How do you grip a helical surface that offers mostly small side chains? That was the problem at this site on structural protein P5 from Acetobacteraceae, where a patch of alanine, threonine and serine is bordered by charged residues. A binder has to cover the small groups closely while accommodating the polar ones. All structures and binding outcomes here came from a computational model, and none was measured in an assay.

Target sequence: MTMPQTPTRPPRGIRNNNPGNLNFAHQPGAMLEPAGPGITPRFAHFSTSEAGLMALRDQLCRYMVRDRLDTVACIISQWAPPAENDTRRYIDTVAQVLGVTPDTVLGPPTATLLASLMEAIIHYENGQNPYGRLVAQVAAALPALRQTPAT

Starting minibinder, 71 residues: MSKKLKKARKKWVDLFDELMELRRQASANPGDPKLQKKLKKKQLETMKKQFKVEAKIVKYSAEDKARKAAQ

This is the structural model for those sequences.
């Protein structure tokens, strides 16, 4: 099946440089998304793609490190609560992409785990991932965020 | 950024591209259990390589920070 020659308008998350569709919370480099027809502004708009990807990465790190969420089910339930989302479908989709079950314990937020979660979330939220290798590069740039287990 | 850190990050990104290709193949072939098992094994092997490279990235990042702080 061939792709359309005229692509559709980019999704909101891509237009906002906010591929995780984070709510606006005065994040560095963020402003409230523009108002428009049928739009109640609530999401962040980042000045660059890198800033938006860093915000997604950092939010996932906070969930896994600070909030101690260690499964796809727990992380996505916090990310996309049922009141606003089809959370079960989201959980199942991300788990399938990662090749785990929703309840598989994921371990610490390594760069590989973060990049994997980011890729799955971006694709689910936006139906596409236009960033190429930038996602992986942002994840790999996080130098030392992890809780170190006792030796 | 030191040459060692740049090389380690590039190796990690190349390995992540390999992981993503393996996941694409798994997604494209849902009705082939033998292939699914083979692809899962390869994914785990690739992830193990990535974890080893991540240890190098952490080490080299710390060395780079220490060197800059001494300047």
């Amino acid at each position: 099946m061939t792709m359309p020659q005229t692509p559709t308008r980019p999704p909101r998350g891509i237009r906002n440089n906010n591929p995780g569709n984070l709510n606006f919370a005065h994040q560095p480099g963020a402003m409230l998304e523009p108002a428009g027809p049928g739009i109640t502004p609530r999401f962040a708009h980042f000045s660059t793609s890198e800033a938006g990807l860093m915000a997604l990465r950092d939010q996932l790190c906070r969930y896994m490190v600070r909030d101690r969420l260690d499964t796809v089910a727990c992380i996505i339930s916090q990310w996309a609560p049922p009141a606003e989302n089809d959370t079960r479908r989201y959980i199942d989709t991300v788990a399938q992409v990662l090749g785990v079950t929703p309840d598989t314990v994921l371990g610490p937020p390594t760069a590989t785990l973060l990049a994997s979660l980011m890729e799955a979330i971006i694709h689910y939220e936006n139906g596409q991932n236009p960033y190429g290798r930038l996602v992986a590069q942002v994840a790999a740039a996080l130098p030392a965020l992890r809780q170190t287990p006792a030796t | 950024m030191s040459k060692k850190l740049k090389k380690a990050r590039k190796k990690w990104v190349d390995l992540f591209d390999e992981l993503m290709e393996l996941r694409r193949q798994a997604s494209a072939n849902p009705g082939d259990p033998k292939l699914q098992k083979k692809l899962k094994k390869k994914q785990l092997e690739t992830m193990k390589k990535q974890f080893k490279v991540e240890a190098k990235i952490v080490k080299y990042s710390a060395e780079d920070k220490a060197r800059k702080a001494a300047q």

In the starting model, the binder's first helix laid W12 and F16 across the patch, while its second helix met target T110, A111 and T112. Each design was compared with the parent sequence, meaning the best one up to that point. Swaps always refer to binder residues.

The first design combined F16->Y and R23->T, and was predicted to be very unfavorable for binding. F16 had rested against target A115, S116, E119 and A136, while R23 hydrogen-bonded to S116 and the V97 backbone. Tyrosine adds a hydroxyl that needs a partner, and threonine lacks arginine's reach. Either could have mattered, but the model found no reliable placement to inspect.

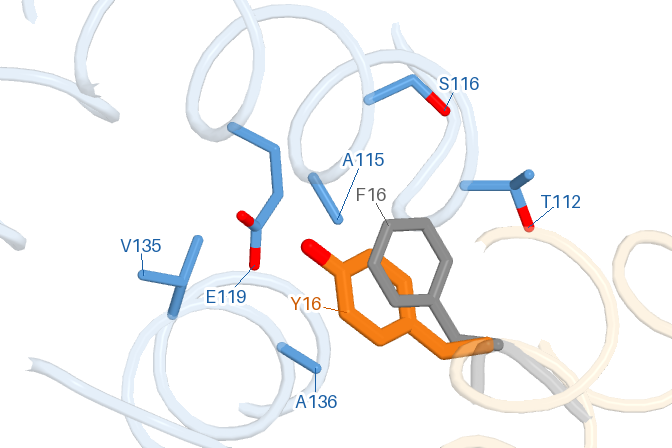
F16->Y overlaid on the parent's pose near target A115, S116, E119 and A136, with the old side chain gray, the new one orange and target residues blue. Dashes in these pictures mark polar contacts in a single prediction; some don't hold up in repeat predictions, and the text doesn't count them.

With W12->M and S61->I, the modelled complex was much less stable. W12 had covered target A111, T112, A115, A136 and A140 and hydrogen-bonded to T112, whereas S61 had no regular partner. A flexible methionine may be a poor substitute for a flat ring, though the binder's position became too uncertain to check.

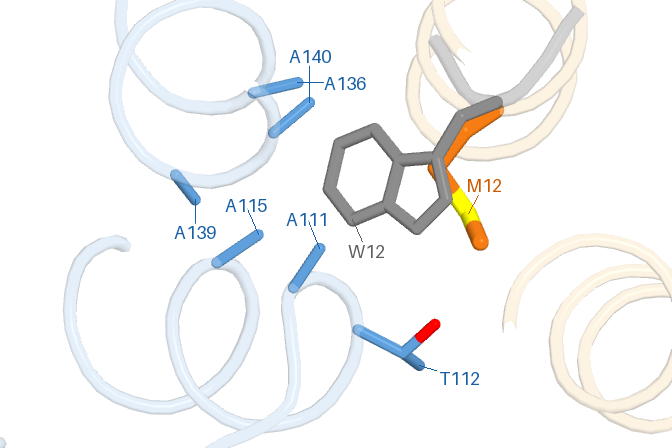
W12->M beside target A111, T112, A115, A136 and A140.

From what the model said, R23->Q with E54->A likely diminished binding severely. E54 had hydrogen-bonded to the backbone of target A111 and T112 and to the T112 side chain, and formed a salt bridge with R146. Alanine can do none of that, and glutamine shortened position 23 as well. No dependable pose emerged.

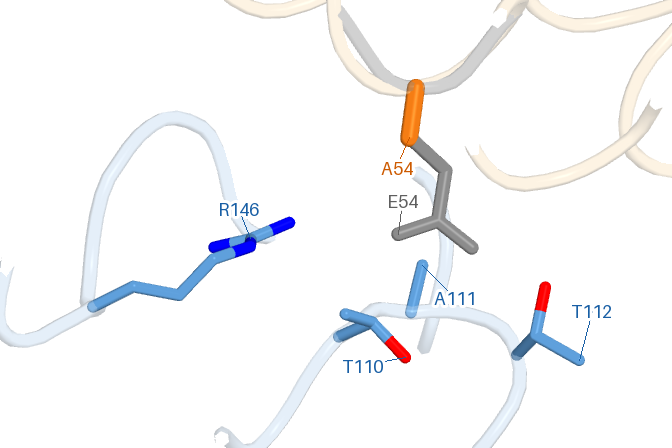
E54->A overlaid on the parent's pose near target T110, A111, T112 and R146.

In the design carrying R9->D, D14->E, F16->L and S61->D, predicted binding was far weaker than in the parent sequence. R9 had touched target A141, and D14 had paired with R133. Glutamate kept the charge at 14, but position 9 reversed its charge and 16 lost its ring. With no settled complex, I couldn't separate these effects.

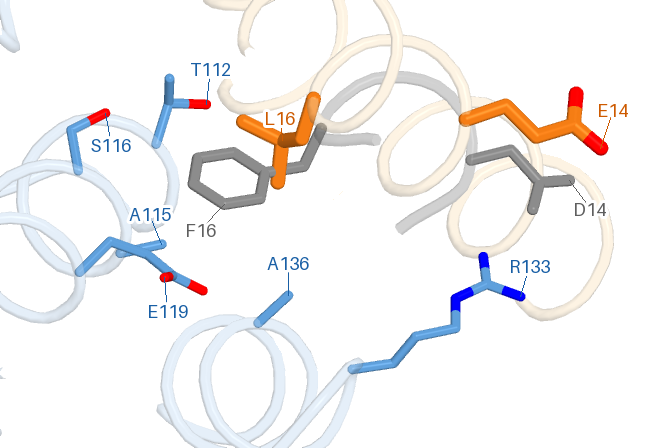
F16->L and D14->E overlaid on the parent's pose near target A115, E119, R133 and A136.

The set F16->H, L19->I, M20->Y and F51->I was computed to be unfavorable for binding. In the parent, M20 lay against target E119, F51 lay against T110 and T112, and L19 only brushed the surface. Histidine would put a more polar ring over the alanines, one plausible cost, but the model could not place this binder with any certainty.

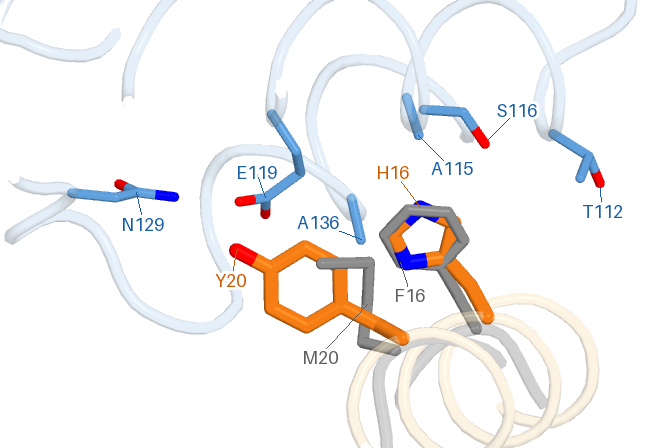
F16->H and M20->Y overlaid on the parent's pose near target A115, S116, E119 and A136.

Once the binder acquired W12->Y, V13->M, K40->Q and S61->I, the predicted complex was about as stable as before. Y12 kept a hydrogen bond and contact with target T112 but left the alanines, while M13 added Q137 to valine's partners, R133 and A136. Q40 grazed Q96, and I61 had no lasting contact. The binder shifted, moving F16 from S116 and E119 toward R133 and V135. Gains may have offset losses, and the parent was retained.

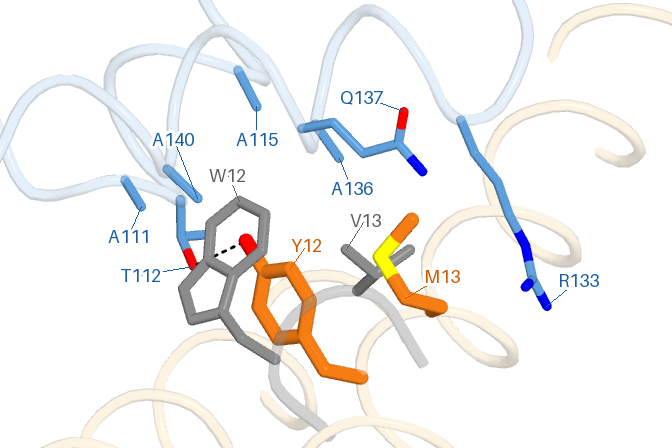
W12->Y and V13->M among target T112, R133, A136 and Q137.

According to the model, V13->Q with R23->Y likely cut binding sharply. Glutamine put a polar amide where valine had nestled against target R133 and A136, and tyrosine could hardly copy arginine's hydrogen-bonding geometry at V97 and S116. Both explanations remained guesses, since no convincing arrangement was found.

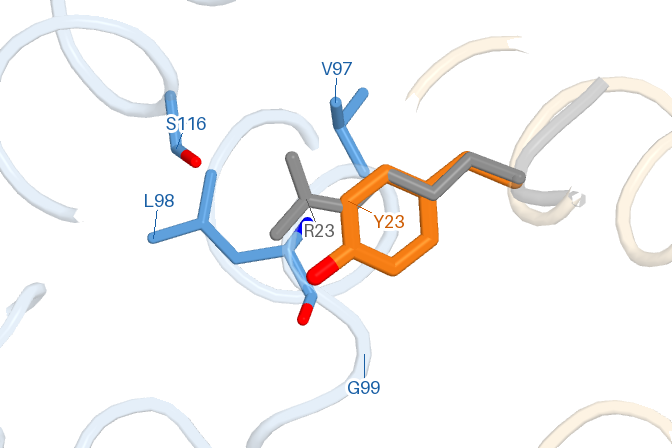
R23->Y overlaid on the parent's pose near target V97, L98 and S116.

For D17->N, Q50->F, F51->L and E54->F, the computed association was far weaker than the parent's. These swaps removed the charge that paired D17 with target R133 and rebuilt the face meeting T112. A phenyl ring at 54 cannot replace a carboxylate's hydrogen bonds, which may help explain why the binder had no well-defined position.

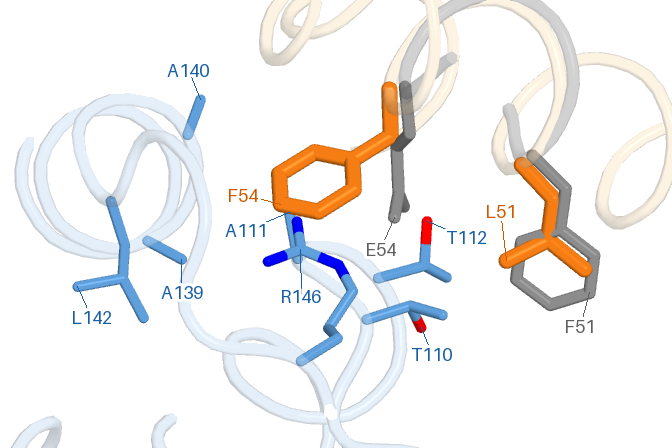
E54->F and F51->L overlaid on the parent's pose near target T110, A111, T112 and R146.

The pair M47->R and F51->T was predicted to be strongly unfavorable. Both original side chains had leaned on target T112, with F51 also reaching T110. A charged residue and a small polar one would presumably cover the threonine methyl groups less well, though there was no trustworthy structure to confirm it.

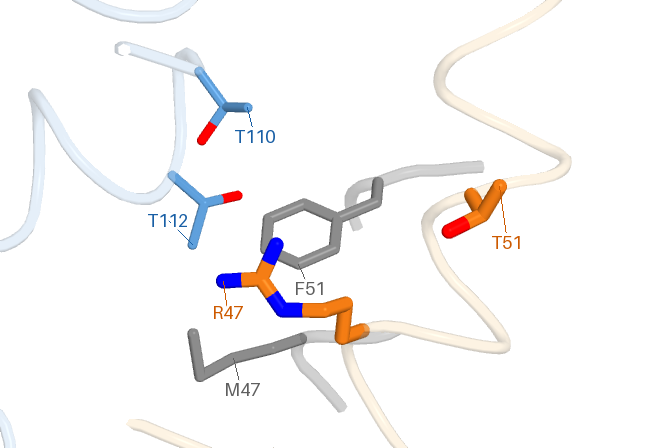
M47->R and F51->T overlaid on the parent's pose near target T110 and T112.

Given F16->A, L19->F, M47->F and S61->G, the complex was expected to be much less stable. Alanine removed the ring spanning target A115, S116, E119 and A136, and new rings at 19 and 47 evidently did not rescue the design. Glycine may also have loosened the second helix. The docking was unresolved.

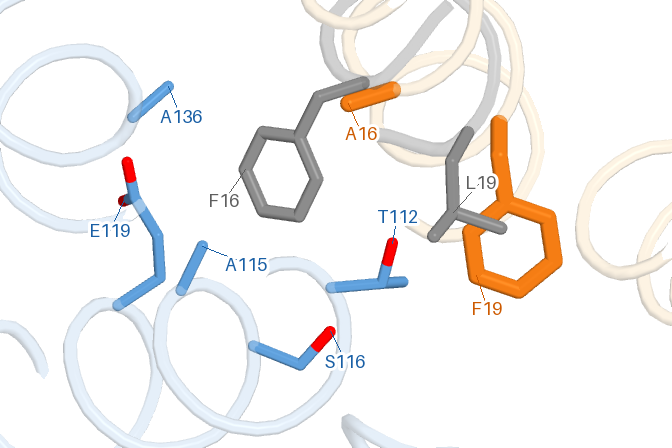
F16->A and L19->F overlaid on the parent's pose near target T112, A115, S116 and E119.

The model suggested that W12->F with E54->T greatly diminished binding. Phenylalanine kept a ring at 12 but lacked the indole NH that had bonded to target T112. Threonine at 54 was uncharged and probably too short to reproduce glutamate's bonds to A111 and T112. The model offered no firm pose to tell the two apart.

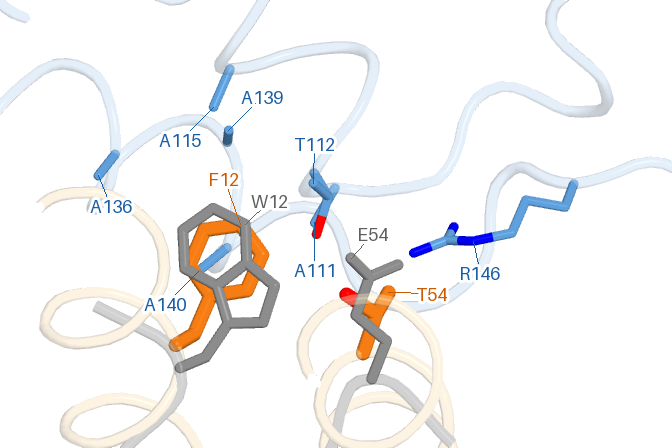
W12->F and E54->T overlaid on the parent's pose near target A111, T112, A140 and R146.

In the W12->F and P30->K design, predicted binding was far stronger than in the parent sequence. F12 touched the same target residues as tryptophan had, without the hydrogen bond to T112. F16 traded S116 for V135, and D17 drew against R133. Loop position 30 had no persistent contact before or after. The smaller ring may have seated better, or lysine may have altered the loop, so neither swap earned sole credit. The result did cast suspicion on E54->T in the previous design. This became the parent sequence.

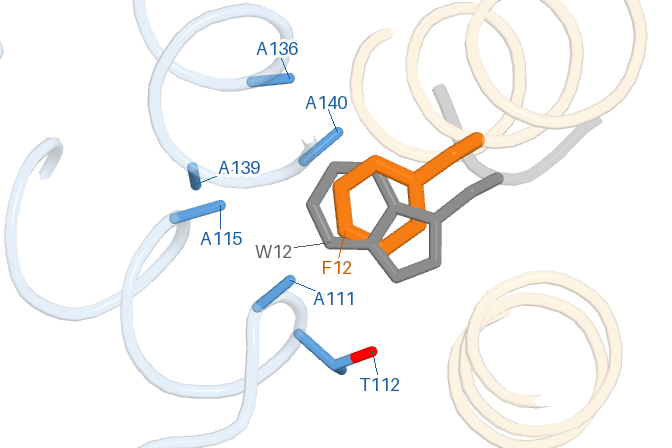
W12->F against target A111, T112, A115, A136 and A140.

On its own, E54->D was unfavorable for predicted binding. Aspartate hydrogen-bonded to target T110 and T112 but lost the contact and backbone bond with A111. R9 picked up A140, while F16 lost E119 and R23 lost its bond to S116. Since the charge was unchanged, I inferred that glutamate's extra methylene let it reach the backbone without disturbing the rest of the interface.

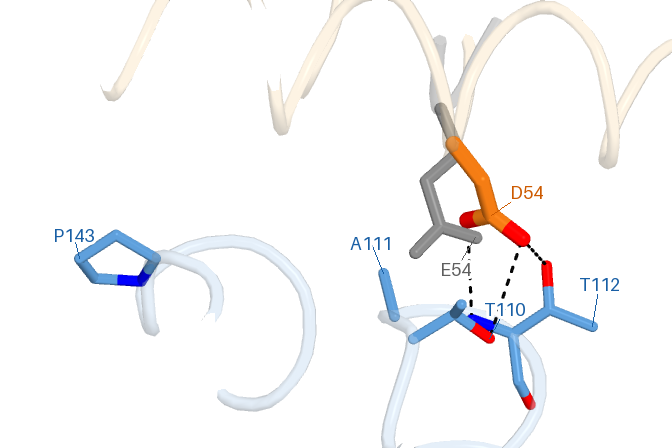
E54->D next to target T110, A111 and T112.

With F12->Y, D17->Q, F51->S and E54->H, the modelled complex became far less stable. The design gave up the salt bridge to target R133, the ring against T110 and T112, and the carboxylate at 54, and it could not be placed reliably. Tyrosine at 12 had been tolerated in another combination, so I would not single it out.

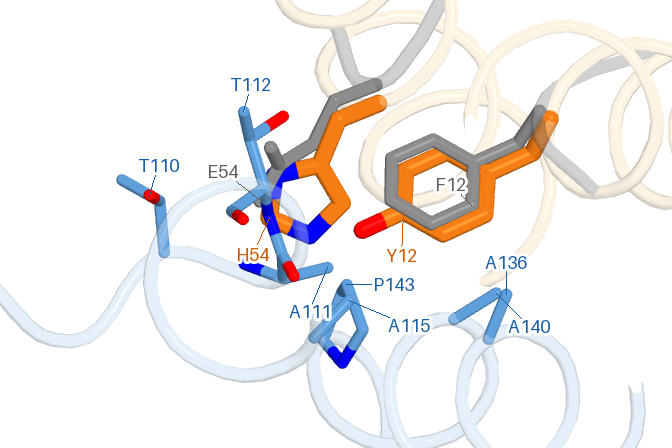
F12->Y and E54->H overlaid on the parent's pose near target A111, T112, A136 and A140.

By the model's account, F12->L, V13->Q, F51->L and E54->F together likely reduced binding drastically. Leucines replaced two rings that bordered target T112, position 13 turned polar, and position 54 again lost its ability to accept backbone hydrogen bonds. No clear binding mode remained to show which mattered most.

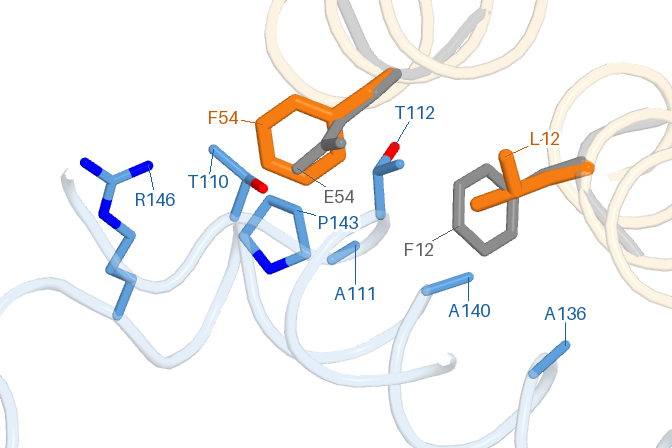
E54->F and F12->L overlaid on the parent's pose near target A111, T112, A136 and A140.

In the S27->I design, the computed interaction was stronger than in the parent sequence. Serine had made no consistent contact, whereas isoleucine reached target V97, probably adding buried nonpolar surface at the edge of the site. F16 also returned from V135 to S116, and K40 gained a hydrogen bond to the G99 backbone. The swap was carried forward.

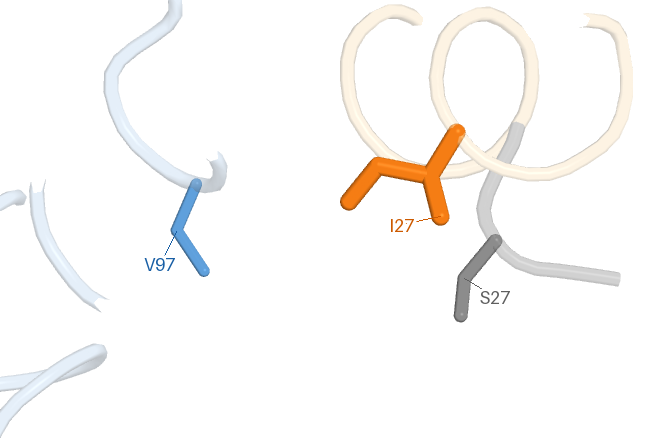
S27->I beside target V97.

K65->A was predicted to be roughly neutral for binding. Neither lysine nor alanine held a contact with the target, so there was apparently little to gain or lose. The parent sequence kept K65.

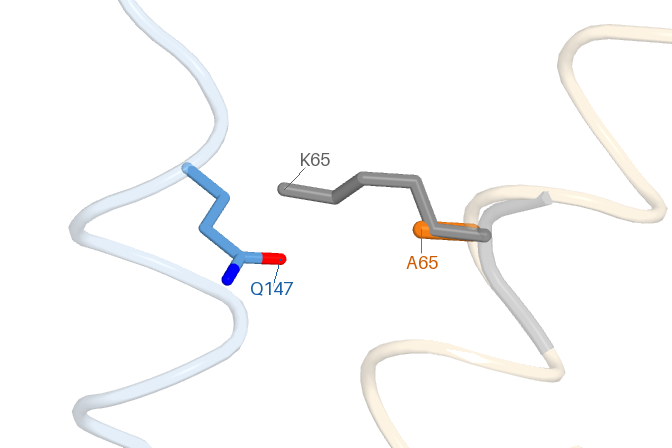
K65->A near target Q147.

After F12->A, L19->D, F51->Y and E54->D, the complex was expected to be less stable. A12 only skimmed target A140, where the ring had also covered A111, T112 and A136. Neither D19 nor Y51 engaged the target, though F51 had already drifted out of contact in the parent. D54 again bonded to T110 and T112 without A111, and the binder shifted, losing the bonds from R23 to S116 and K40 to G99. Since E54->D had lowered the prediction alone, the missing ring could not take all the blame.

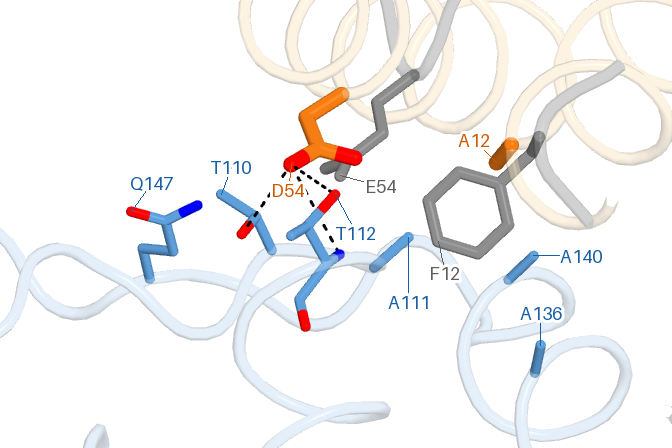
E54->D and F12->A among target T110, A111, T112 and A140.

From what the model said, R9->I, K10->N, V13->A and Q50->I likely enhanced binding. I9 lay across target Q137, A140 and A141, where arginine had touched only A141. N10, previously a lysine with no stable partner, hydrogen-bonded to Q137 and made a backbone hydrogen bond with R133. A13 retained only R133, and I50 sat more loosely on T112 than glutamine had. Elsewhere, F12 regained A115 and I27 met Q96, while the D17 salt bridge and K40 hydrogen bond disappeared. The new contacts at 9 and 10 were a plausible source of the gain, but no swap was isolated, and all four were kept.

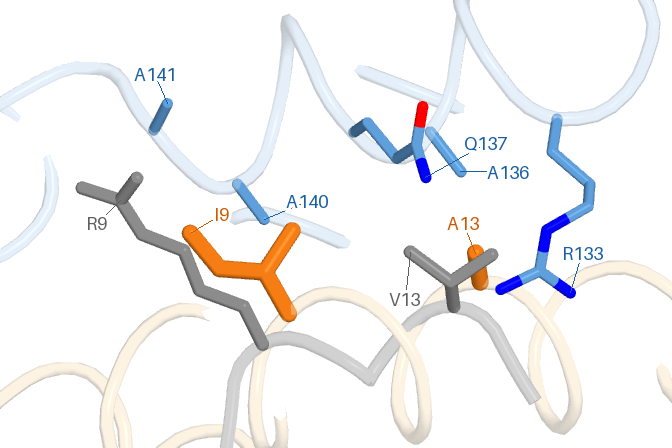
V13->A and R9->I beside target R133, Q137, A140 and A141.

That design was the best overall, with a confidently modelled interface and much better predicted binding than the start. It carried R9->I, K10->N, W12->F, V13->A, S27->I, P30->K and Q50->I.

Final sequence: MSKKLKKAINKFADLFDELMELRRQAIANKGDPKLQKKLKKKQLETMKKIFKVEAKIVKYSAEDKARKAAQ

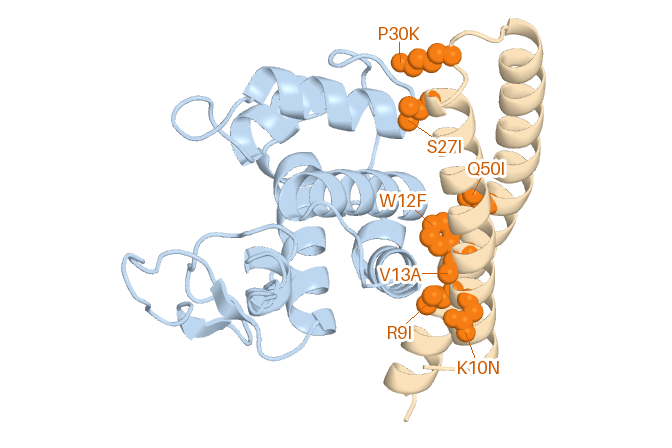
The whole final complex, with the target pale blue, the binder pale orange and side chains that differ from the start as orange spheres.

For this target, the predictions favored aromatic cover from binder F12 and F16 over the patch around A111, A115, A136 and A140, with no need for a hydrogen bond from position 12. They favored glutamate at 54 for the backbone around A111 and T112, where even aspartate fell short. Around that core, the preferred design had nonpolar I9 by A140 and A141, I27 by Q96 and V97, and M47 on T112. It also had a small residue at 13, an amide at 10 for Q137, an acid at 14 for R133, and R23 reaching S116.

I would avoid shortening or neutralizing E54, removing the ring at 12, or replacing F16, R23 or M47. Only the E54 shortening was tested alone, so the other cautions rest on combined swaps. K65 ended up near the like-charged target R146, but removing it in an earlier parent had made little predicted difference.